# Designing a minibinder for a single-stranded DNA-binding protein

The target is a single-stranded DNA-binding protein from Geminocystaceae.

Target sequence: MINSVAIAGYIGKEPDMNIYREAVKVTFSIAVNTVIKGEEKTSWIPIECWGNQASFVNNYLHSGSYVIVQGKLEQSVWETDEGEKKSRLFVYANHIESPKPKTEEKGAKKGK

Starting binder: QSLEEEYYEELRRRLIEEAGYSEDEVDIMIDEMKKAGVLKSEEDVRLIFIYLRTVKEVGFNKYAFRRFLRKLKKQQ

A model of the two together, with the target as the first chain:
Amino acid sequence: MINSVAIAGYIGKEPDMNIYREAVKVTFSIAVNTVIKGEEKTSWIPIECWGNQASFVNNYLHSGSYVIVQGKLEQSVWETDEGEKKSRLFVYANHIESPKPKTEEKGAKKGK
Amino acid sequence: QSLEEEYYEELRRRLIEEAGYSEDEVDIMIDEMKKAGVLKSEEDVRLIFIYLRTVKEVGFNKYAFRRFLRKLKKQQ
């Protein structure tokens, strides 16, 4: 079945890294800005990534980083302690890029 | 030799032999773990090994590792 998402935005709070069983998972949300009827609107899209993508996010990206995410729409479902069923949509990332590297090499001359 | 020291010896061996880190890289990792005082159980060894094995492909980052260790200690 077709399920493909491509979005870009800025990471909100610092990405959260956890280990589940034998895998590394990183979660974060990105702010996606749009303009509707002259008003700026922000949509917060939750992102989940695993393994090497999670390591990339954990090691090199931070709150405020600009990212491009390609993945698929997924749903988590759970039950509260009160027995209420809850669900949440998120993007399961297949690929994450940050096109703006912060290039500041300590003590380096770039040549003339 | 304390149980904690046995954990460090096992983790060093696994990081070199199983994850393929150099001794110099592992020295840095061990130093950070000792500064954080985080390695208290076999579960800690497991979590730290999984983390370090996973980040191998993207390159070890000392500051990201410190954040991970701080989070792990907070959960203790």

All structures and outcomes here are computed predictions, untested by experiment.

## Contacts from the binder's third and fourth helices

The first step changes binder arginine 67 to glutamate. In helix 4, Arg67 hydrogen-bonds to the backbone of target Asn58. Is the variant a tighter or a looser binder than the starting design?

Prediction: Looser. No reliable bound structure emerges. Glutamate cannot donate a hydrogen bond to a backbone carbonyl, which may explain the loss.

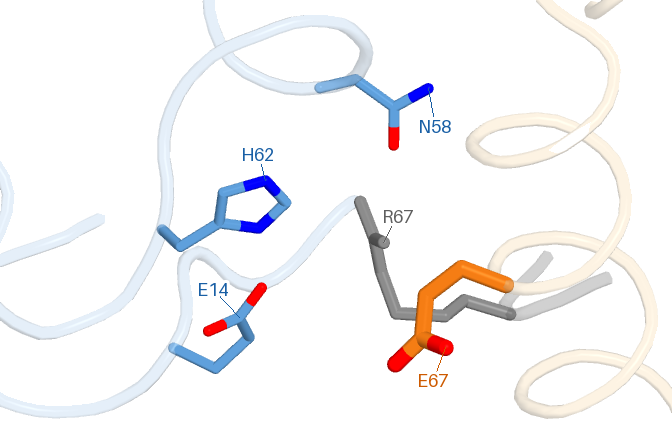
Arginine 67 to glutamate near target Glu14, Asn58 and His62, with the old side chain gray, the new one orange and target residues blue. Throughout, dashed lines are the polar contacts of just the one model drawn; the description keeps to bonds found in a majority of the models.

The starting design remains the running best. In its helix 3, Arg46 bonds to the target's Arg21 backbone and pairs with Glu22, while Thr54 touches target Val24 and Gly51 and makes a backbone hydrogen bond with Ser55. Do arginine 46 to tyrosine and threonine 54 to glutamine together strengthen or weaken the complex?

Prediction: They weaken it. The binder's placement becomes uncertain. Either the lost charge or the longer side chain at 54 could be responsible.

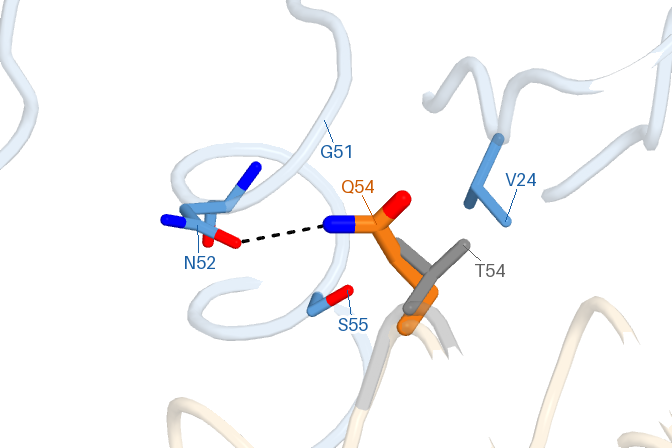
Threonine 54 to glutamine, with target Val24, Gly51, Asn52 and Ser55.

Binder Phe68, in helix 4, rests against target Met17 and Ile19. Were the binder to carry phenylalanine 68 to leucine, how would it fare against the running best?

Prediction: Likely worse. The model finds no convincing arrangement. Leucine is also hydrophobic, but probably covers this patch less fully than a broad ring.

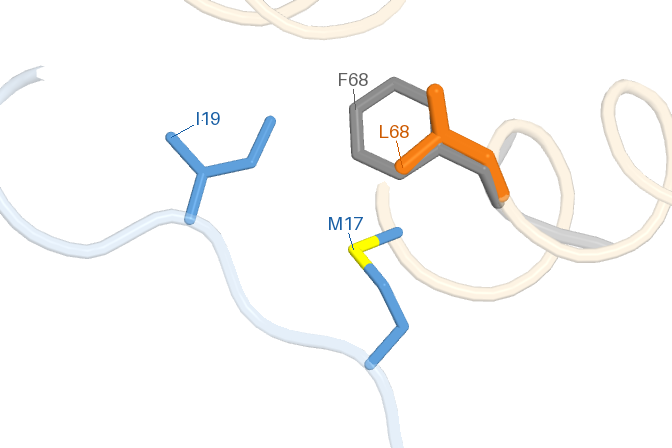
Phenylalanine 68 to leucine, with target Met17 and Ile19.

One helical turn earlier, binder Ala64 lies against target Asn59. What happens to binding with alanine 64 to glutamate?

Prediction: It probably deteriorates. No dependable complex is found. A larger, charged side chain may be hard to accommodate so near the target.

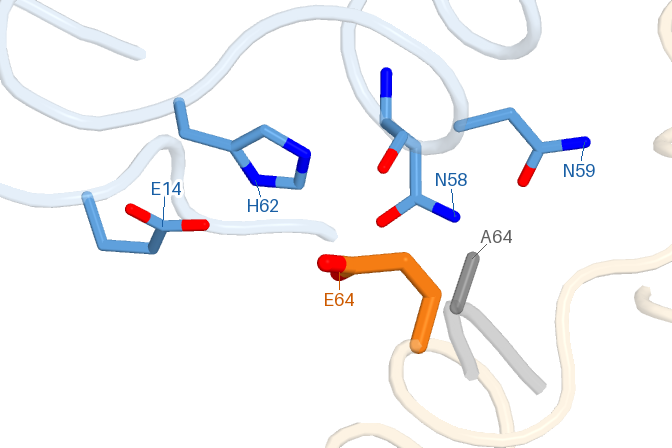
Alanine 64 to glutamate, with target Glu14, Asn58, Asn59 and His62.

Binder Tyr51, in helix 3, touches target Met17 and hydrogen-bonds to Asn58, whose backbone also engages binder Arg67. Can you say whether the binder attaches better after tyrosine 51 to phenylalanine and arginine 67 to asparagine?

Prediction: No, it attaches less well. Its position is unresolved. Removing the hydroxyl and shortening residue 67 could break both bonds to target Asn58, though the effects cannot be separated.

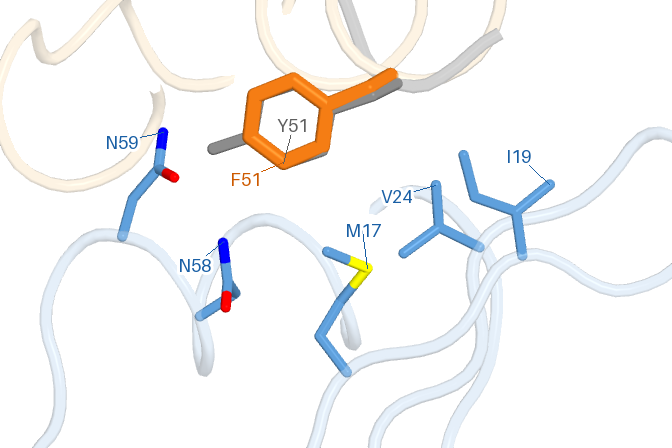
Tyrosine 51 to phenylalanine, with target Met17, Ile19, Val24, Asn58 and Asn59.

Binder Ile50, also in helix 3, leans on target Ile19 and Glu22. Relative to the running best, does isoleucine 50 to serine give a tighter or a looser binder?

Prediction: Looser. Again there is no trustworthy bound structure. Small, polar serine probably leaves target Ile19 poorly covered.

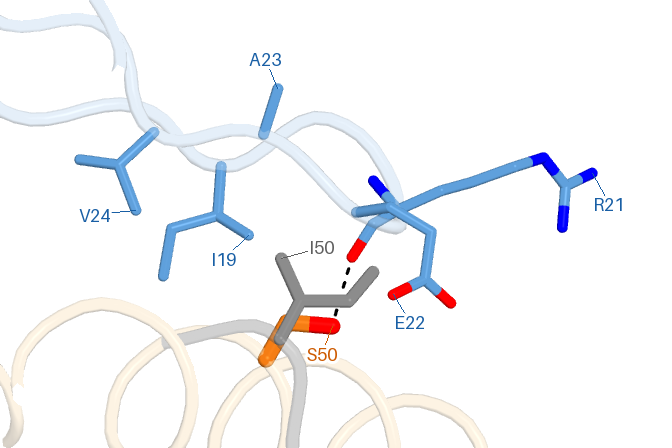
Isoleucine 50 to serine, with target Ile19, Arg21, Glu22, Ala23 and Val24.

## The end of helix 3 and the adjoining loop

Binder Glu57 touches target Asn52. Does glutamate 57 to phenylalanine strengthen or weaken the complex?

Prediction: Neither, to any clear degree. The ring touches the same residue, suggesting that this contact depends little on charge. The starting design stays the running best.

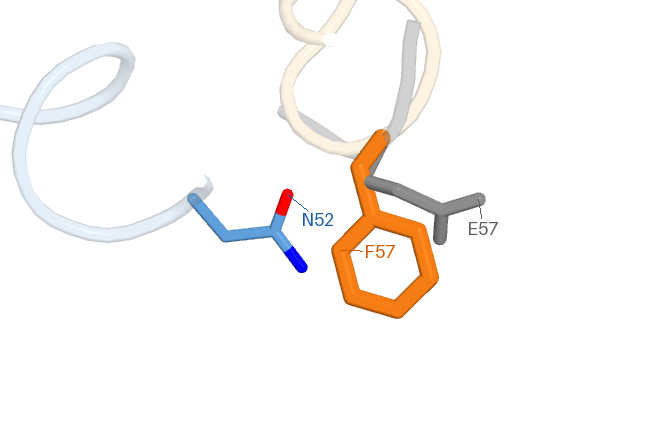
Glutamate 57 to phenylalanine, with target Asn52.

Binder Val55, in helix 3, sits against target Ser55, and binder Asn61, in the loop, hydrogen-bonds to the target's Asn59 backbone. How would the binder fare with valine 55 to methionine and asparagine 61 to leucine?

Prediction: Likely far better, making this the new running best. Met55 reaches target Asn58 as well as Ser55, and Leu61 lies against target Asn59 and Tyr60. Binder Lys71 trades packing against target Met17 for a bond to its backbone, while binder Thr54 loses its bond with target Ser55. Broader packing may explain the gain, but this step alone cannot credit either replacement.

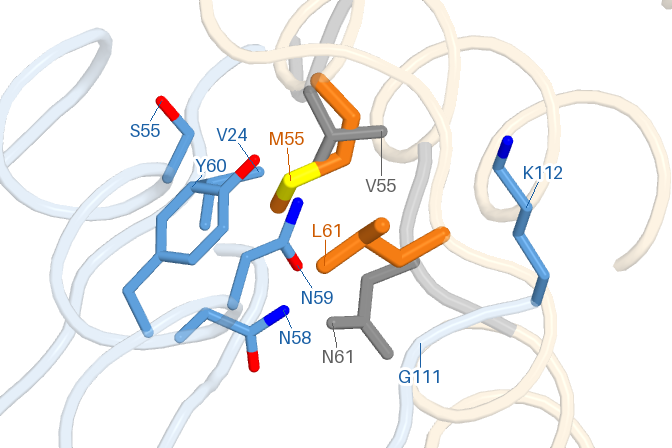
Valine 55 to methionine and asparagine 61 to leucine, with target Val24, Ser55, Asn58, Asn59 and Tyr60.

Binder Leu61 now contacts target Asn59 and Tyr60. What happens to binding when leucine 61 to asparagine restores the original residue?

Prediction: It probably improves, and this becomes the running best. Asn61 touches target Asn59 and recovers the bond to its backbone, which leucine's side chain cannot make. Binder Ala64 also meets Asn59, although binder Glu57 leaves target Asn52. Only Met55 now differs from the start, so it accounts for the earlier predicted gain.

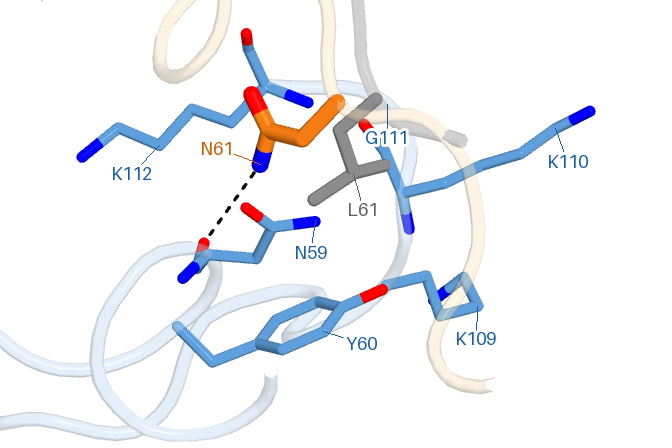
Leucine 61 to asparagine, with target Asn59, Tyr60 and Lys109 to Lys112.

Next door in the loop, binder Phe60 has no persistent contact with the target. Would you say the binder attaches better after phenylalanine 60 to arginine?

Prediction: No, far less well. Arginine makes no lasting contact either, so the contacts do not explain this. The ring may support the binder's own shape.

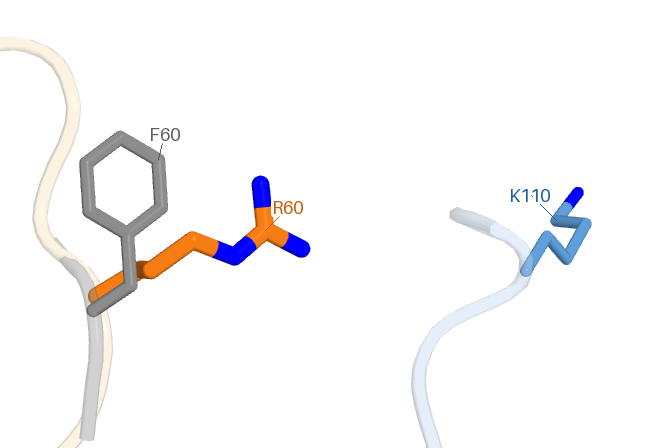
Phenylalanine 60 to arginine, with target Lys110.

## Charged side chains and position 58

In the running best, Arg53 of helix 3 forms a salt bridge with target Glu22. Is the arginine 53 to glutamine variant a tighter or a looser binder?

Prediction: Neither; affinity is about level. Glutamine has no regular partner on the target, so the bridge seems to add little, perhaps because water competes for both charges. The running best keeps Arg53.

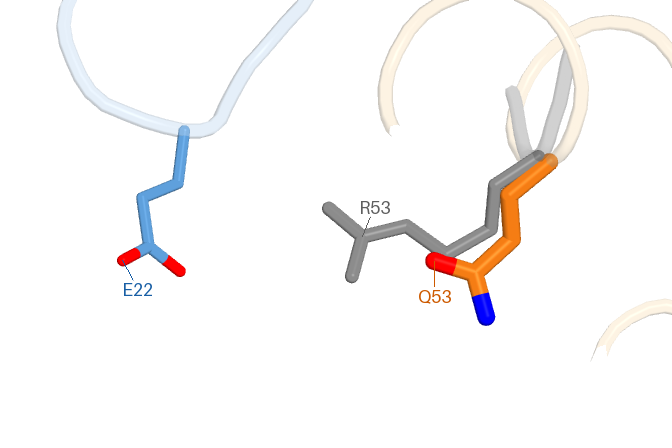
Arginine 53 to glutamine, with target Glu22.

At the end of helix 3, binder Val58 nestles among target Ser55, Phe56, Asn59 and Tyr60, with a backbone hydrogen bond to Tyr60. Binder Arg67 still bonds to the target's Asn58 backbone. Do valine 58 to tyrosine and arginine 67 to tyrosine strengthen or weaken the complex?

Prediction: They weaken it greatly. No credible complex forms in the model. A ring might crowd the site around binder position 58, but losing Arg67 could also be the cause.

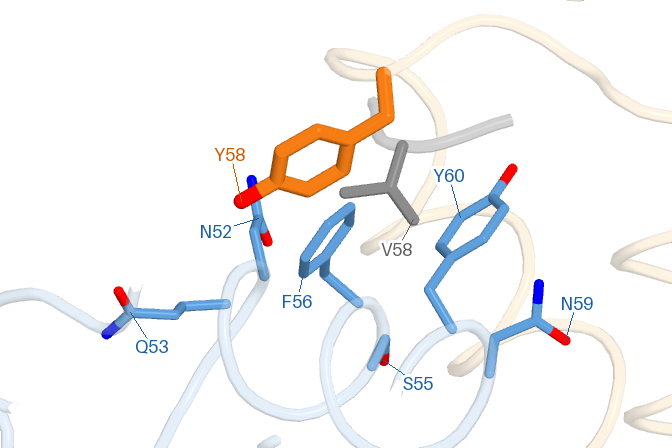
Valine 58 to tyrosine, with target Asn52, Gln53, Ser55, Phe56, Asn59 and Tyr60.

Binder Lys71, in helix 4, forms a salt bridge with target Asp16 and hydrogen-bonds to Asn18 and the Met17 backbone. Were the binder to carry lysine 71 to methionine, how would it fare?

Prediction: Likely far worse than the running best. Methionine merely touches target Met17. It offers similar length without the charged amino group, which appears to be what this polar site needs.

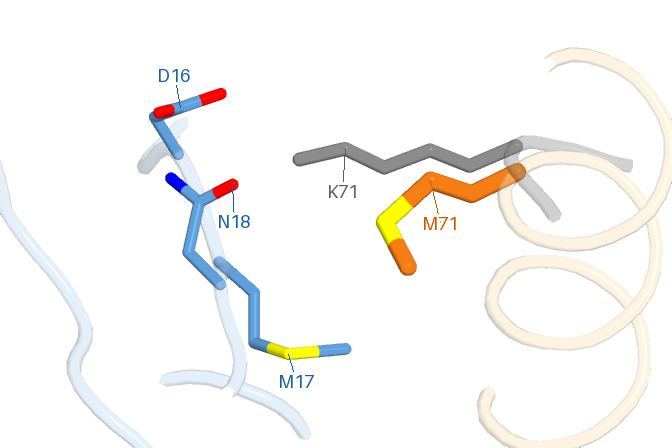
Lysine 71 to methionine, with target Asp16, Met17 and Asn18.

Binder Arg67 and Lys71 together link helix 4 to target Asn58 and to Asp16 through Asn18. What happens to binding with arginine 67 to methionine and lysine 71 to valine?

Prediction: It probably deteriorates sharply. The binder has no well-defined placement. Neither new side chain can donate a hydrogen bond, so both sets of polar links are presumably lost.

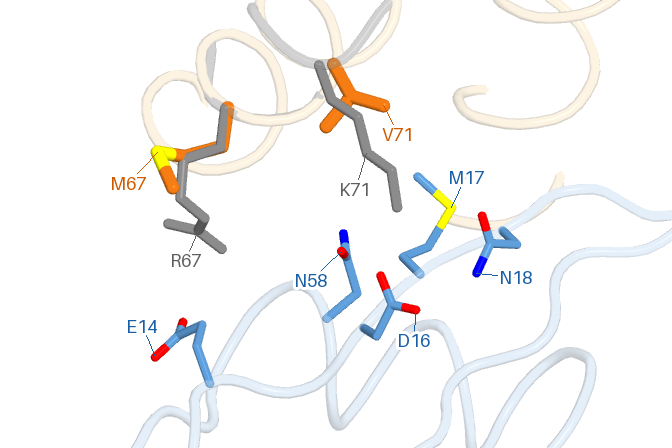
Lysine 71 to valine and arginine 67 to methionine, overlaid on the earlier design's pose, with target Glu14, Asp16, Met17, Asn18 and Asn58.

## Around the target's helix and its Arg21 loop

Binder Val58 still sits among target Ser55, Phe56, Asn59 and Tyr60. Can you tell whether the binder attaches better after valine 58 to serine?

Prediction: Yes, it attaches better, and this is the new running best. Ser58 hydrogen-bonds to both the side chain and the backbone of target Ser55. It touches Ser55 and Tyr60 and keeps the backbone bond to Tyr60, while binder Glu57 returns to target Asn52. The added bonds apparently outweigh the lost packing against target Phe56 and Asn59.

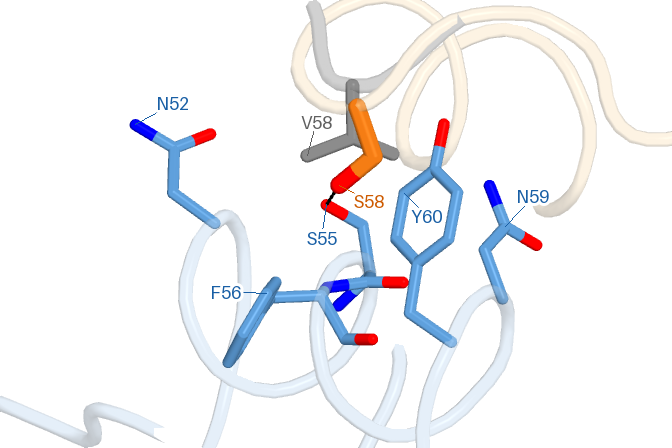
Valine 58 to serine, with target Asn52, Ser55, Phe56, Asn59 and Tyr60.

Binder Arg46 and Arg67 bond to the target's backbone at Arg21 and Asn58, respectively. Do arginine 46 to isoleucine and arginine 67 to glycine make a tighter or a looser binder than the running best?

Prediction: Much looser. Neither new residue keeps hold of the target. Binder Arg53 also loses target Glu22, and binder Lys71 loses target Asn18. The missing backbone bonds are a plausible cause, and glycine may loosen helix 4, but neither replacement is tested alone.

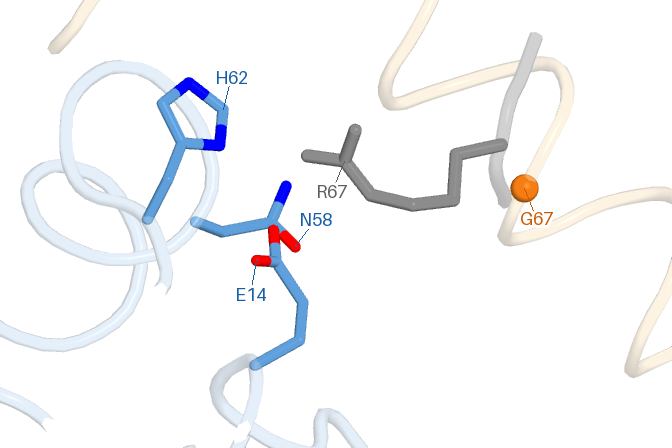
Arginine 67 to glycine, with target Glu14, Asn58 and His62.

Binder Met55 lies across target Ser55 and Asn58. Does methionine 55 to glutamine strengthen or weaken the complex?

Prediction: It weakens it greatly. Glutamine instead touches and hydrogen-bonds to target Asn59, and binder Ile50 gains target Ala23. However, binder Ser58 loses its bond to the target's Ser55 backbone and its packing against Tyr60, and the bridge from binder Arg53 disappears. The new polar contact seems to come at the cost of the surrounding fit.

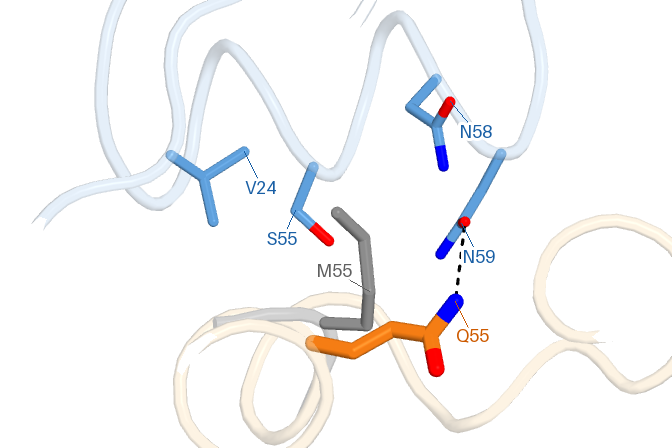
Methionine 55 to glutamine, with target Val24, Ser55, Asn58 and Asn59.

Binder Ala64 remains against target Asn59. How would the binder fare with alanine 64 to leucine?

Prediction: Likely worse than the running best. Leucine still touches Asn59, but other contacts rearrange. Binder Ile50, Thr54 and Arg67 gain links to target Ala23, Ser55 and Glu14, respectively. Binder Tyr51 loses its bond to target Asn58, and binder Arg53 and Glu57 lose their partners. Since glutamate also fared worse here, extra bulk is the likely problem.

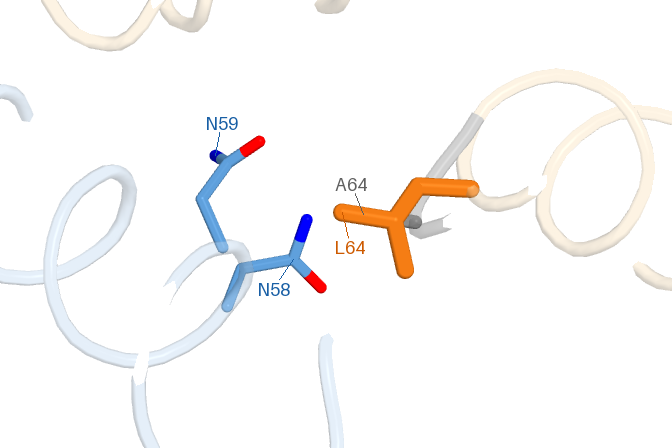
Alanine 64 to leucine, with target Asn58 and Asn59.

With Ser58 in place, binder Met55 contacts target Ser55 and Asn58. What happens to binding when methionine 55 to valine restores the starting residue?

Prediction: It probably deteriorates sharply. Valine touches target Ser55 but falls short of Asn58. Binder Ser58 loses its bond to the target's Ser55 backbone, although binder Glu57 gains one to target Asn52. Taken with the glutamine result, this suggests that position 55 needs both length and nonpolar character.

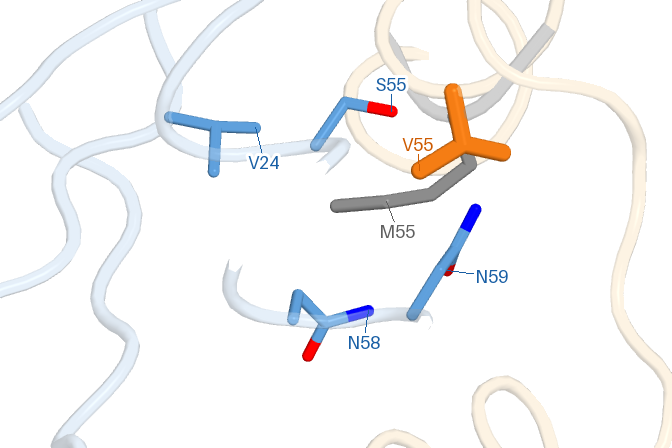
Methionine 55 to valine, with target Val24, Ser55, Asn58 and Asn59.

## What this target wants from a binder

The best design carries valine 55 to methionine and valine 58 to serine. It is predicted to bind far better than the start, with a confidently modelled interface.

Final binder: QSLEEEYYEELRRRLIEEAGYSEDEVDIMIDEMKKAGVLKSEEDVRLIFIYLRTMKESGFNKYAFRRFLRKLKKQQ

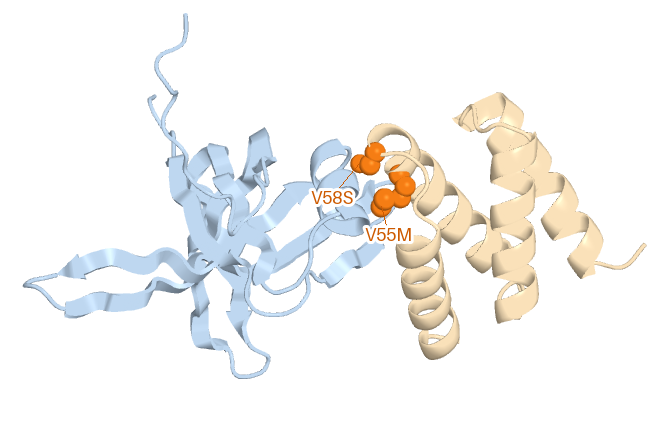
The whole final complex, with the target pale blue, the binder pale orange and the side chains that differ from the start as orange spheres.

Along the target's helix, the predictions favor long, nonpolar methionine at binder position 55, spanning target Ser55 and Asn58, and small, hydrogen-bonding serine at 58. Beside target Asn59, they favor asparagine at 61 and compact alanine at 64.

Over target Met17 and Ile19, they favor substantial hydrophobic side chains, as in binder Ile50 and Phe68. They also favor donors for the target's polar groups: binder Lys71 for Asp16 through Asn18, and Arg67 for the Asn58 backbone. Binder Arg46, Tyr51 and Thr54 are sensible to keep, though they change only in paired replacements. Binder positions 53 and 57 tolerate the substitutions tried.

The predictions argue against shrinking the hydrophobic contacts, removing the charge at 71 or reversing it at 67, enlarging 64, and making 55 short or polar. They also favor keeping binder Phe60, even though it has no lasting contact with the target.